Tuning a minibinder against an Akkermansia flavodoxin-like protein

The target was a flavodoxin-like domain-containing protein from Akkermansia.

Target sequence: MEITIIYGTETGNSESLAQDARAKLTKLGHQAKVVDMEGMTVEQLKNAGTLLVITSTWGDGEPPTNAEALHQELKDSSEDLSEVSYAVFALGDEFYENFCQAGKDFDSFLECLKAQRLLPVVLSNGDHDDTFPEWVDAIAEKLS

Starting binder: SLRKKKRKIAYILKKELIKFLIKNKKLGKDNEEIQKTKKEYYKIFSKLMDQDDLYGVKKIINQF

Here is the predicted structure of the unmutated complex.
């Protein structure tokens, strides 16, 4: 299946996880690509097929710098994404009042634009080494 | 950028916290003043860094 993996990151961790997901899904026979959120538009998301969103959150609840434009465009959009299936994996720390807010926003915005949720949003509390591989496996199972 | 400046400040403060913890290692990691100092720094860090970054900092700090 065609899979578009987009990442929002300040430190590179989300990008590293996105590449791990691409490698695993490609080994399973899918056509997976990793795309930086900075260059992504809502129009391009319409053709994503299966959309995997991997993002951190800044301390005040804002998206990472590279995700700011897409986050705002999704919030303001009236596009129909009903042909898109998606899942969101968020990296964060429960110390923050706005824990994983950017990931929650992406999950909510995509739902509002009628995208089909494959899995509940995953809110990682620093344990993504354990939870991320399980998430990728669950995605692969849904797509089989 | 402002976020780059914030991250540089957080890095400096992380190094100062580690120096403090090393200097005061004899008090033990469960000492109330050590724990209070860690929490005060975490509040400052939380305003200066990405949430994922804070987790990594806390993991390092908790080894002291």
């Amino acid at each position: 299946m065609e899979i578009t993996i987009i990442y929002g990151t300040e430190t590179g961790n989300s990008e590293s996880l996105a590449q791990d997901a691409r490698a695993k899904l490609t080994k399973l026979g899918h056509q997976a690509k990793v795309v930086d959120m900075e260059g992504m538009t809502v129009e391009q998301l319409k053709n994503a097929g299966t959309l995997l969103v991997i993002t951190s959150t800044w301390g005040d609840g804002e998206p990472p710098t590279n995700a700011e434009a897409l986050h705002q465009e999704l919030k303001d959009s009236s596009e129909d994404l009903s042909e898109v299936s998606y899942a969101v994996f968020a990296l964060g720390d429960e110390f923050y009042e706005n824990f994983c807010q950017a990931g929650k926003d992406f999950d909510s915005f995509l739902e509002c634009l009628k995208a089909q949720r494959l899995l509940p949003v995953v809110l990682s509390n620093g344990d993504h080494d354990d939870t991320f591989p399980e998430w990728v496996d669950a995605i692969a199972e849904k797509l089989s | 950028s402002l976020r780059k400046k914030k991250r540089k400040i957080a890095y400096i403060l992380k190094k100062e916290l580690i120096k403090f913890l090393i200097k005061n290692k004899k008090l033990g990691k469960d000492n109330e003043e050590i724990q209070k100092t860690k929490k005060e720094y975490y509040k400052i860090f939380s305003k200066l860094m990405d949430q994922d970054d804070l987790y990594g900092v806390k993991k390092i700090i908790n080894q002291f």

All structures and binding outcomes here were computed, not measured.

The first candidate replaced two binder residues, Arg3Ala/Lys6Tyr, and was predicted to bind far worse than the starting design. In the first helix, Arg3 had formed salt bridges with the target's Glu10, Glu62 and Glu68, while Lys6 only grazed the target's Trp58. The candidate had no reliable pose. Stripping a positive charge from that acidic cluster was a plausible cause, though the tyrosine may have contributed.

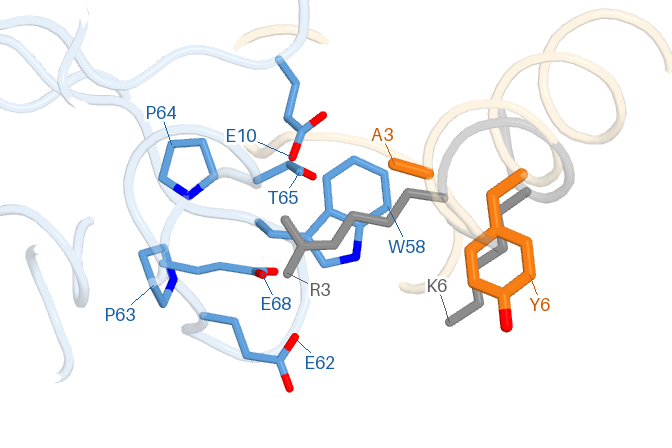
Arg3Ala/Lys6Tyr near the target's Glu10, Trp58, Glu62 and Glu68, with old side chains in gray, new ones in orange and target residues in blue. In every panel, a dashed line is a polar contact in that particular model; the text follows the consensus of the predictions, so the two can differ.

With Arg7Asn/Met49Ile, predicted binding weakened, and the starting binder remained the working design. Arg7 had lightly brushed the target's Thr11, and Met49, in the loop before the third helix, had made a backbone hydrogen bond to the target's Tyr96. Isoleucine branches close to the backbone and might have strained the loop, but the placement was too uncertain to tell.

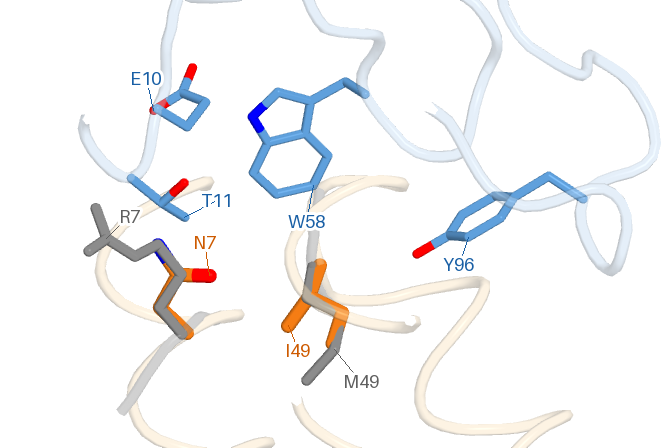
Arg7Asn/Met49Ile near the target's Thr11, Trp58 and Tyr96.

Against the target, the Arg3Lys/Met49Ile form performed worse than the working design in the predictions, again without a dependable pose. Lysine keeps the charge but lacks arginine's broad guanidinium group, which can engage several partners at once. Since Met49Ile came along too, the cost of the lysine was unclear.

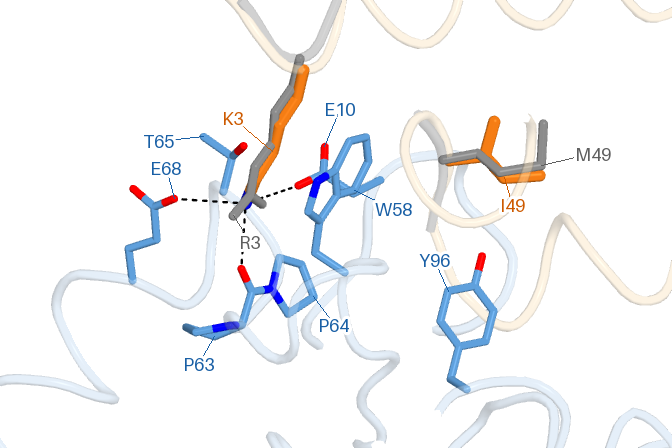
Arg3Lys/Met49Ile near the target's Glu10, Trp58, Glu68 and Tyr96.

Per the model, binding after Arg3Ser/Lys58Ser dropped sharply. Lys58, in the third helix, had formed a salt bridge with the target's Asp93, so this pair removed positive charges from two separate acidic spots. No convincing complex emerged, probably because short, neutral serines could not stand in for those ion pairs.

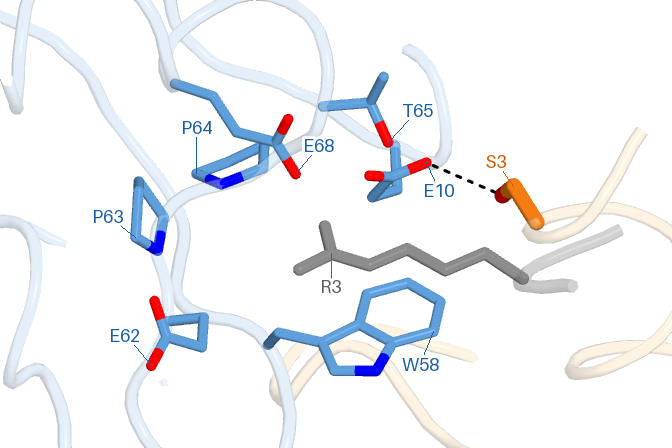
Arg3Ser near the target's Glu10, Trp58, Glu62 and Glu68.

Relative to the working design, Gln51Glu was predicted to bind worse. At the start of the third helix, Gln51 had nestled against the target's Thr57, Gly92, Tyr96 and Phe99 and hydrogen-bonded to the backbone of Trp58, Asn98 and Cys100. Glutamate has nearly the same shape, but its side chain is negative and cannot donate hydrogen bonds. Its placement was uncertain, yet this lone replacement suggested that the pocket preferred a neutral amide.

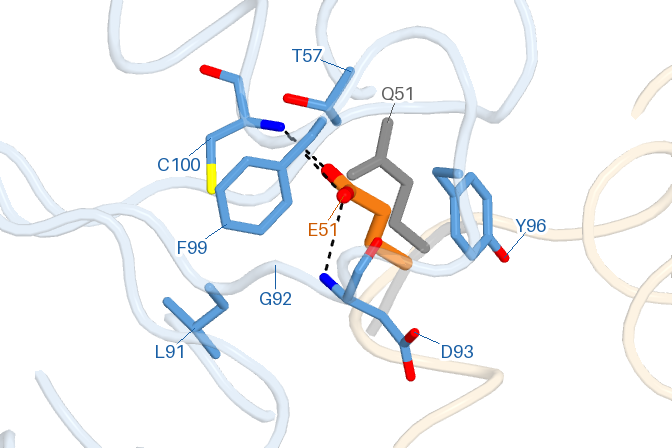
Gln51Glu among the target's Thr57, Gly92, Tyr96, Phe99 and Cys100.

With Lys6Arg/Gln51Glu, modelled binding weakened greatly and no trustworthy pose was found. The glutamate presumably carried the same penalty as before. Lys6 had scarcely reached the target's Trp58, so the contacts did not explain why this pair fared worse than Gln51Glu alone.

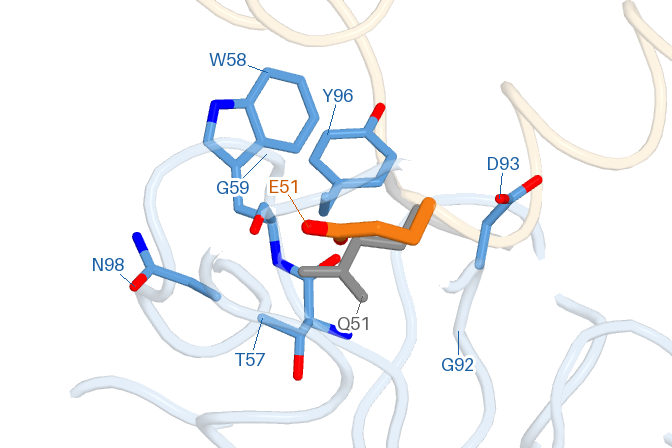
Gln51Glu, laid onto the earlier design's pose, near the target's Thr57, Trp58, Tyr96 and Asn98.

The Tyr42Thr/Ser46Asn form performed far worse than the working design in the model. Both positions lie in the second helix, where Tyr42 had leaned on the target's Phe95, and Ser46 had touched Phe95 and Tyr96, with a backbone hydrogen bond to the latter. The candidate could not be placed with confidence, and either replacement might have spoiled the fit against these rings.

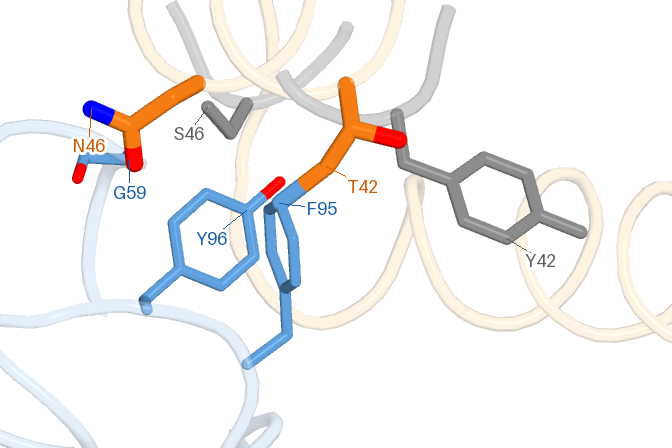
Tyr42Thr/Ser46Asn beside the target's Phe95 and Tyr96.

After Leu54Phe, predicted binding moved upward. In the third helix, Leu54 had rested on the target's Phe95 and Tyr96, and phenylalanine kept both contacts while also reaching Asp93. A larger, flat ring probably covered this aromatic patch better, even though the binder's Met49 lost its hydrogen bond to Tyr96 and its Asp52 stopped packing against the target's Asn13. This candidate became the working design.

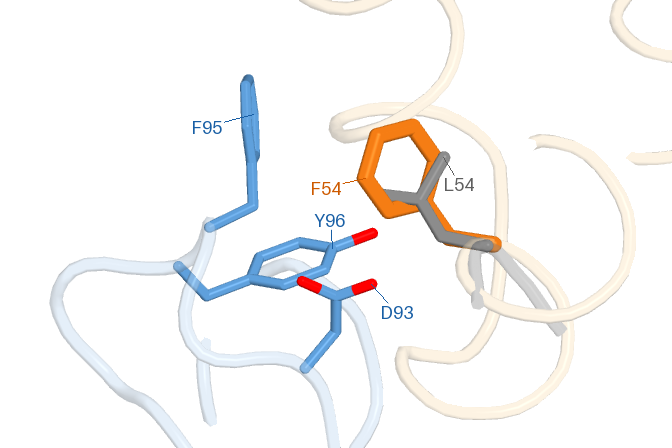
Leu54Phe beside the target's Asp93, Phe95 and Tyr96.

Relative to that design, Gln51Glu/Tyr55Phe was expected to bind far worse. Tyr55, in the third helix, had lain against the target's Asp93 and Gly126, and phenylalanine removed only its hydroxyl. There was no credible pose to inspect, but the glutamate was the likelier culprit, having already lowered the prediction on its own.

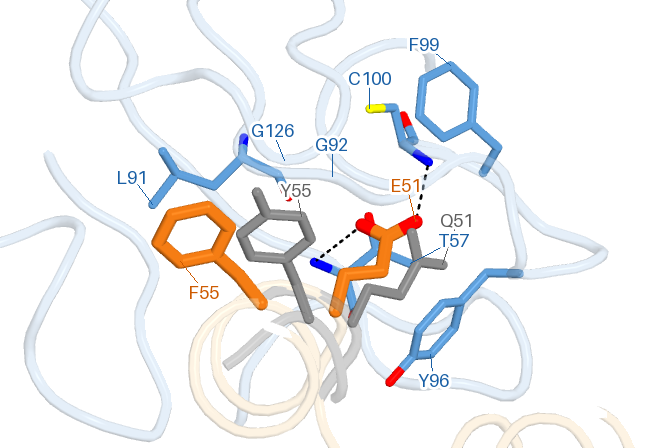
Gln51Glu/Tyr55Phe near the target's Thr57, Tyr96, Cys100 and Gly126.

With Asp53Glu/Tyr55Leu, computed binding held about steady. Also in the third helix, Glu53 touched the target's Thr11 just as aspartate had. Leu55 kept the tyrosine's contacts with the target's Asp93 and Gly126 and added Asn125, suggesting that an aromatic ring was not essential there. The pair was not carried forward.

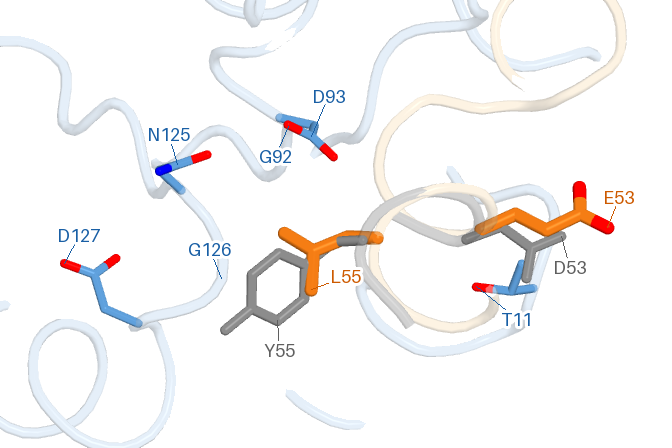
Asp53Glu/Tyr55Leu near the target's Thr11, Asp93, Asn125 and Gly126.

Against the target, the Ser46Arg form was predicted to perform worse than the working design. Arginine kept serine's packing on the target's Phe95 and Tyr96, along with the backbone hydrogen bond, so the contacts did not account for the decline. Together with the earlier asparagine candidate, it hinted that a small residue suited this spot.

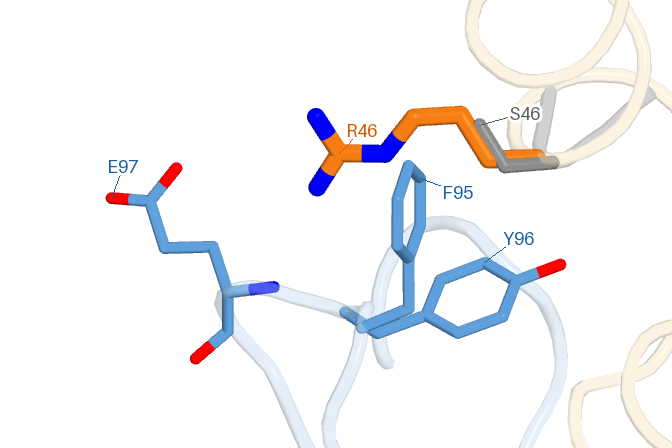
Ser46Arg near the target's Phe95, Tyr96 and Glu97.

Per the model, Tyr42Phe moved binding neither up nor down to any clear degree. Tyrosine had touched the target's Phe95, whereas phenylalanine made no consistent contact with the target. That interaction therefore seemed to matter little, and the working design kept its tyrosine.

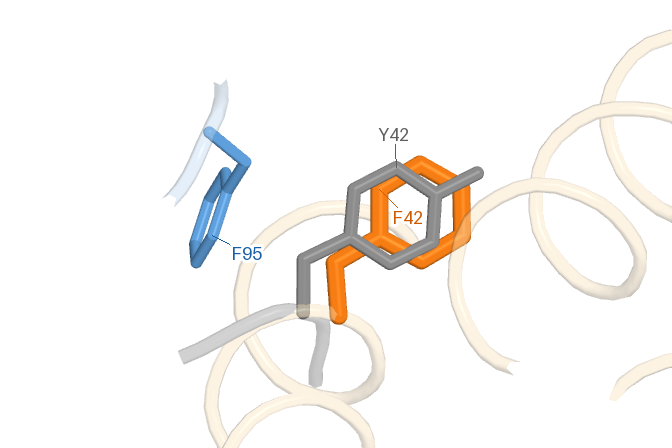
Tyr42Phe near the target's Phe95.

Relative to the working design, Met49Trp/Asp50Arg was predicted to bind far worse. In the loop, Met49 had by now formed a backbone hydrogen bond with the target's Gly59, while Asp50 sat against the target's Glu10 and Trp58 and hydrogen-bonded to Ser56. No reliable pose remained. Added bulk, reversed charge or both may have disrupted this close fit.

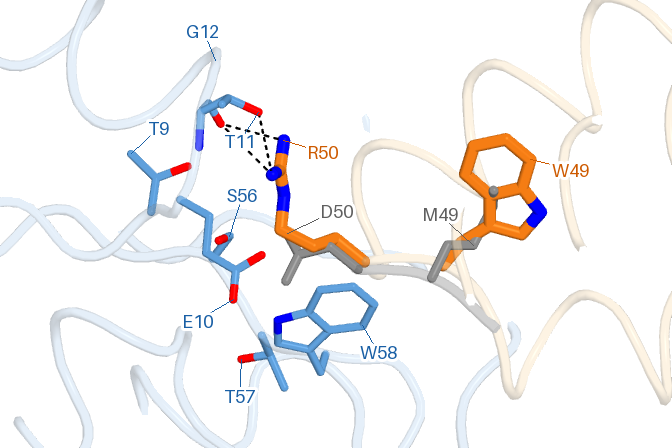
Met49Trp/Asp50Arg near the target's Glu10, Thr11, Ser56 and Trp58.

With Lys6Gln/Asp50Glu, predicted binding improved. Gln6 hydrogen-bonded to the target's Trp58, which lysine had barely reached. Glu50 kept the aspartate's contacts and added hydrogen bonds to the backbone of the target's Glu10 and Thr11 and to the Thr11 side chain. In flavodoxins this loop typically cradles the cofactor's phosphate, which may explain its welcome for a longer-reaching carboxylate. Elsewhere, the binder's Tyr55 gained a backbone hydrogen bond to the target's Asp93, while Phe54 lost touch with that residue. Neither replacement was tested alone, and both entered the working design.

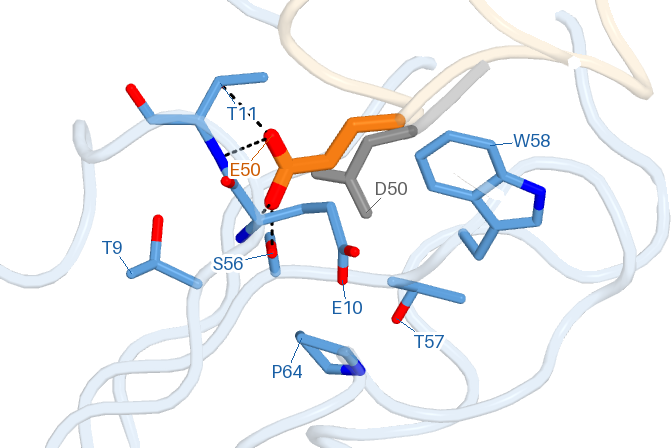
Asp50Glu near the target's Glu10, Thr11, Ser56 and Trp58.

The Arg7Met/Gly56Lys form performed better than the working design in the predictions. Arg7 had rested on the target's Thr11, and the flexible, nonpolar methionine lay against both Thr11 and Trp58. In the third helix, Gly56 had made no lasting contact, whereas lysine hydrogen-bonded to the target's Asn13. The binder's Gln6 lost its hydrogen bond to Trp58, and Gln51 traded a bond to that residue's backbone for one to Gly59. Either the new packing or the new polar contact could have helped, and both replacements were carried forward.

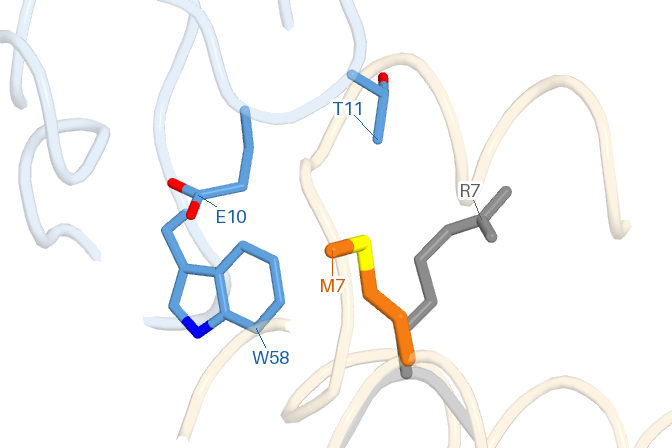
Arg7Met beside the target's Glu10, Thr11 and Trp58.

After Met49Gly/Asp52Ala, modelled binding fell steeply. Gly49 kept the backbone hydrogen bond to the target's Gly59. In the third helix, Ala52 still touched the target's Leu91 but lost aspartate's hydrogen bond to Asn13. The binder's Ser46 and Tyr55 also lost their backbone hydrogen bonds, to Tyr96 and Asp93 respectively. A floppier loop, a missing polar anchor or both may have loosened the interface.

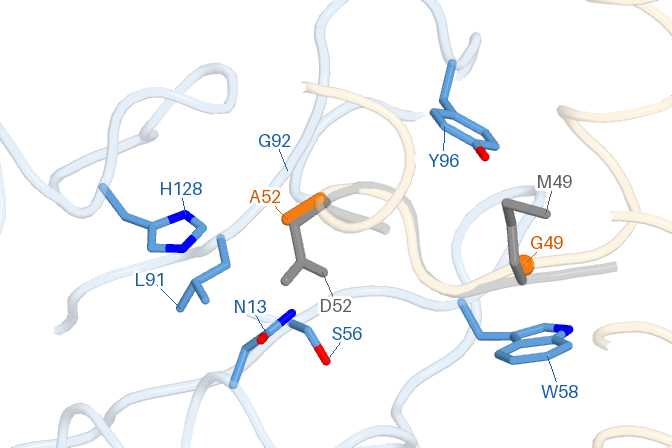
Met49Gly/Asp52Ala near the target's Asn13, Trp58, Leu91 and Tyr96.

Relative to the working design, Met7Ser/Phe54Ile was expected to bind far worse. Ser7 gave up methionine's contact with the target's Thr11 and only skimmed Trp58. Ile54 touched the target's Asp93 and Tyr96 but no longer Phe95. New hydrogen bonds to Trp58 appeared elsewhere, but apparently could not offset thinner packing at both aromatic patches.

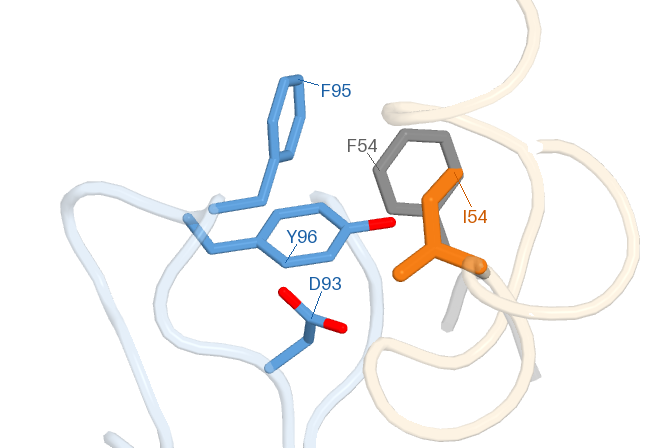
Phe54Ile beside the target's Asp93, Phe95 and Tyr96.

The best design overall carried Lys6Gln/Arg7Met/Asp50Glu/Leu54Phe/Gly56Lys. It was predicted to bind far better than the starting design, with a confidently modelled interface.

Final binder: SLRKKQMKIAYILKKELIKFLIKNKKLGKDNEEIQKTKKEYYKIFSKLMEQDDFYKVKKIINQF

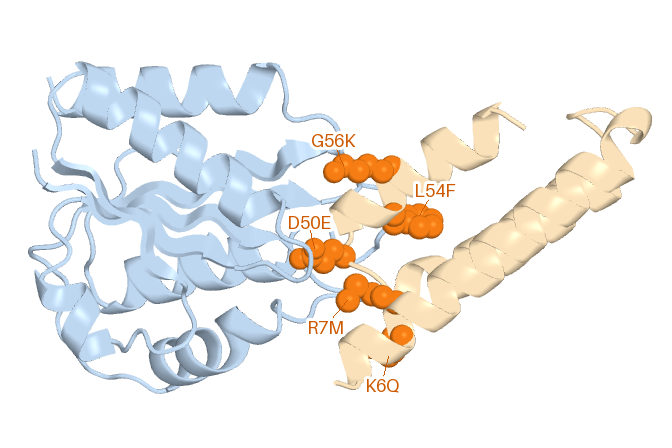
The whole final complex, with the target in pale blue, the binder in pale orange and side chains that differ from the start as orange spheres.

For this target, the predictions favored an interface centered on the binder's loop and third helix. Position 51 called for neutral glutamine, hydrogen-bonding to the target's backbone, and position 54 for phenylalanine against the target's Phe95 and Tyr96. These preferences, and serine over arginine at position 46, were supported by single replacements.

Paired replacements pointed less firmly to glutamate at 50 for the target's Glu10 and Thr11 loop, methionine at 7 with glutamine at 6 beside its Trp58, and aspartate at 52 with lysine at 56 for its Asn13. They also favored keeping Met49, along with Arg3 and Lys58 opposite the target's acidic residues. Positions 42, 53 and 55 appeared more forgiving. The changes to avoid, by these predictions, were a negative charge at 51, larger residues at 46, loss of arginine at 3, a bulky or positively charged loop at 49 and 50, and trimming the side chains that met the target's aromatic rings at 7 and 54.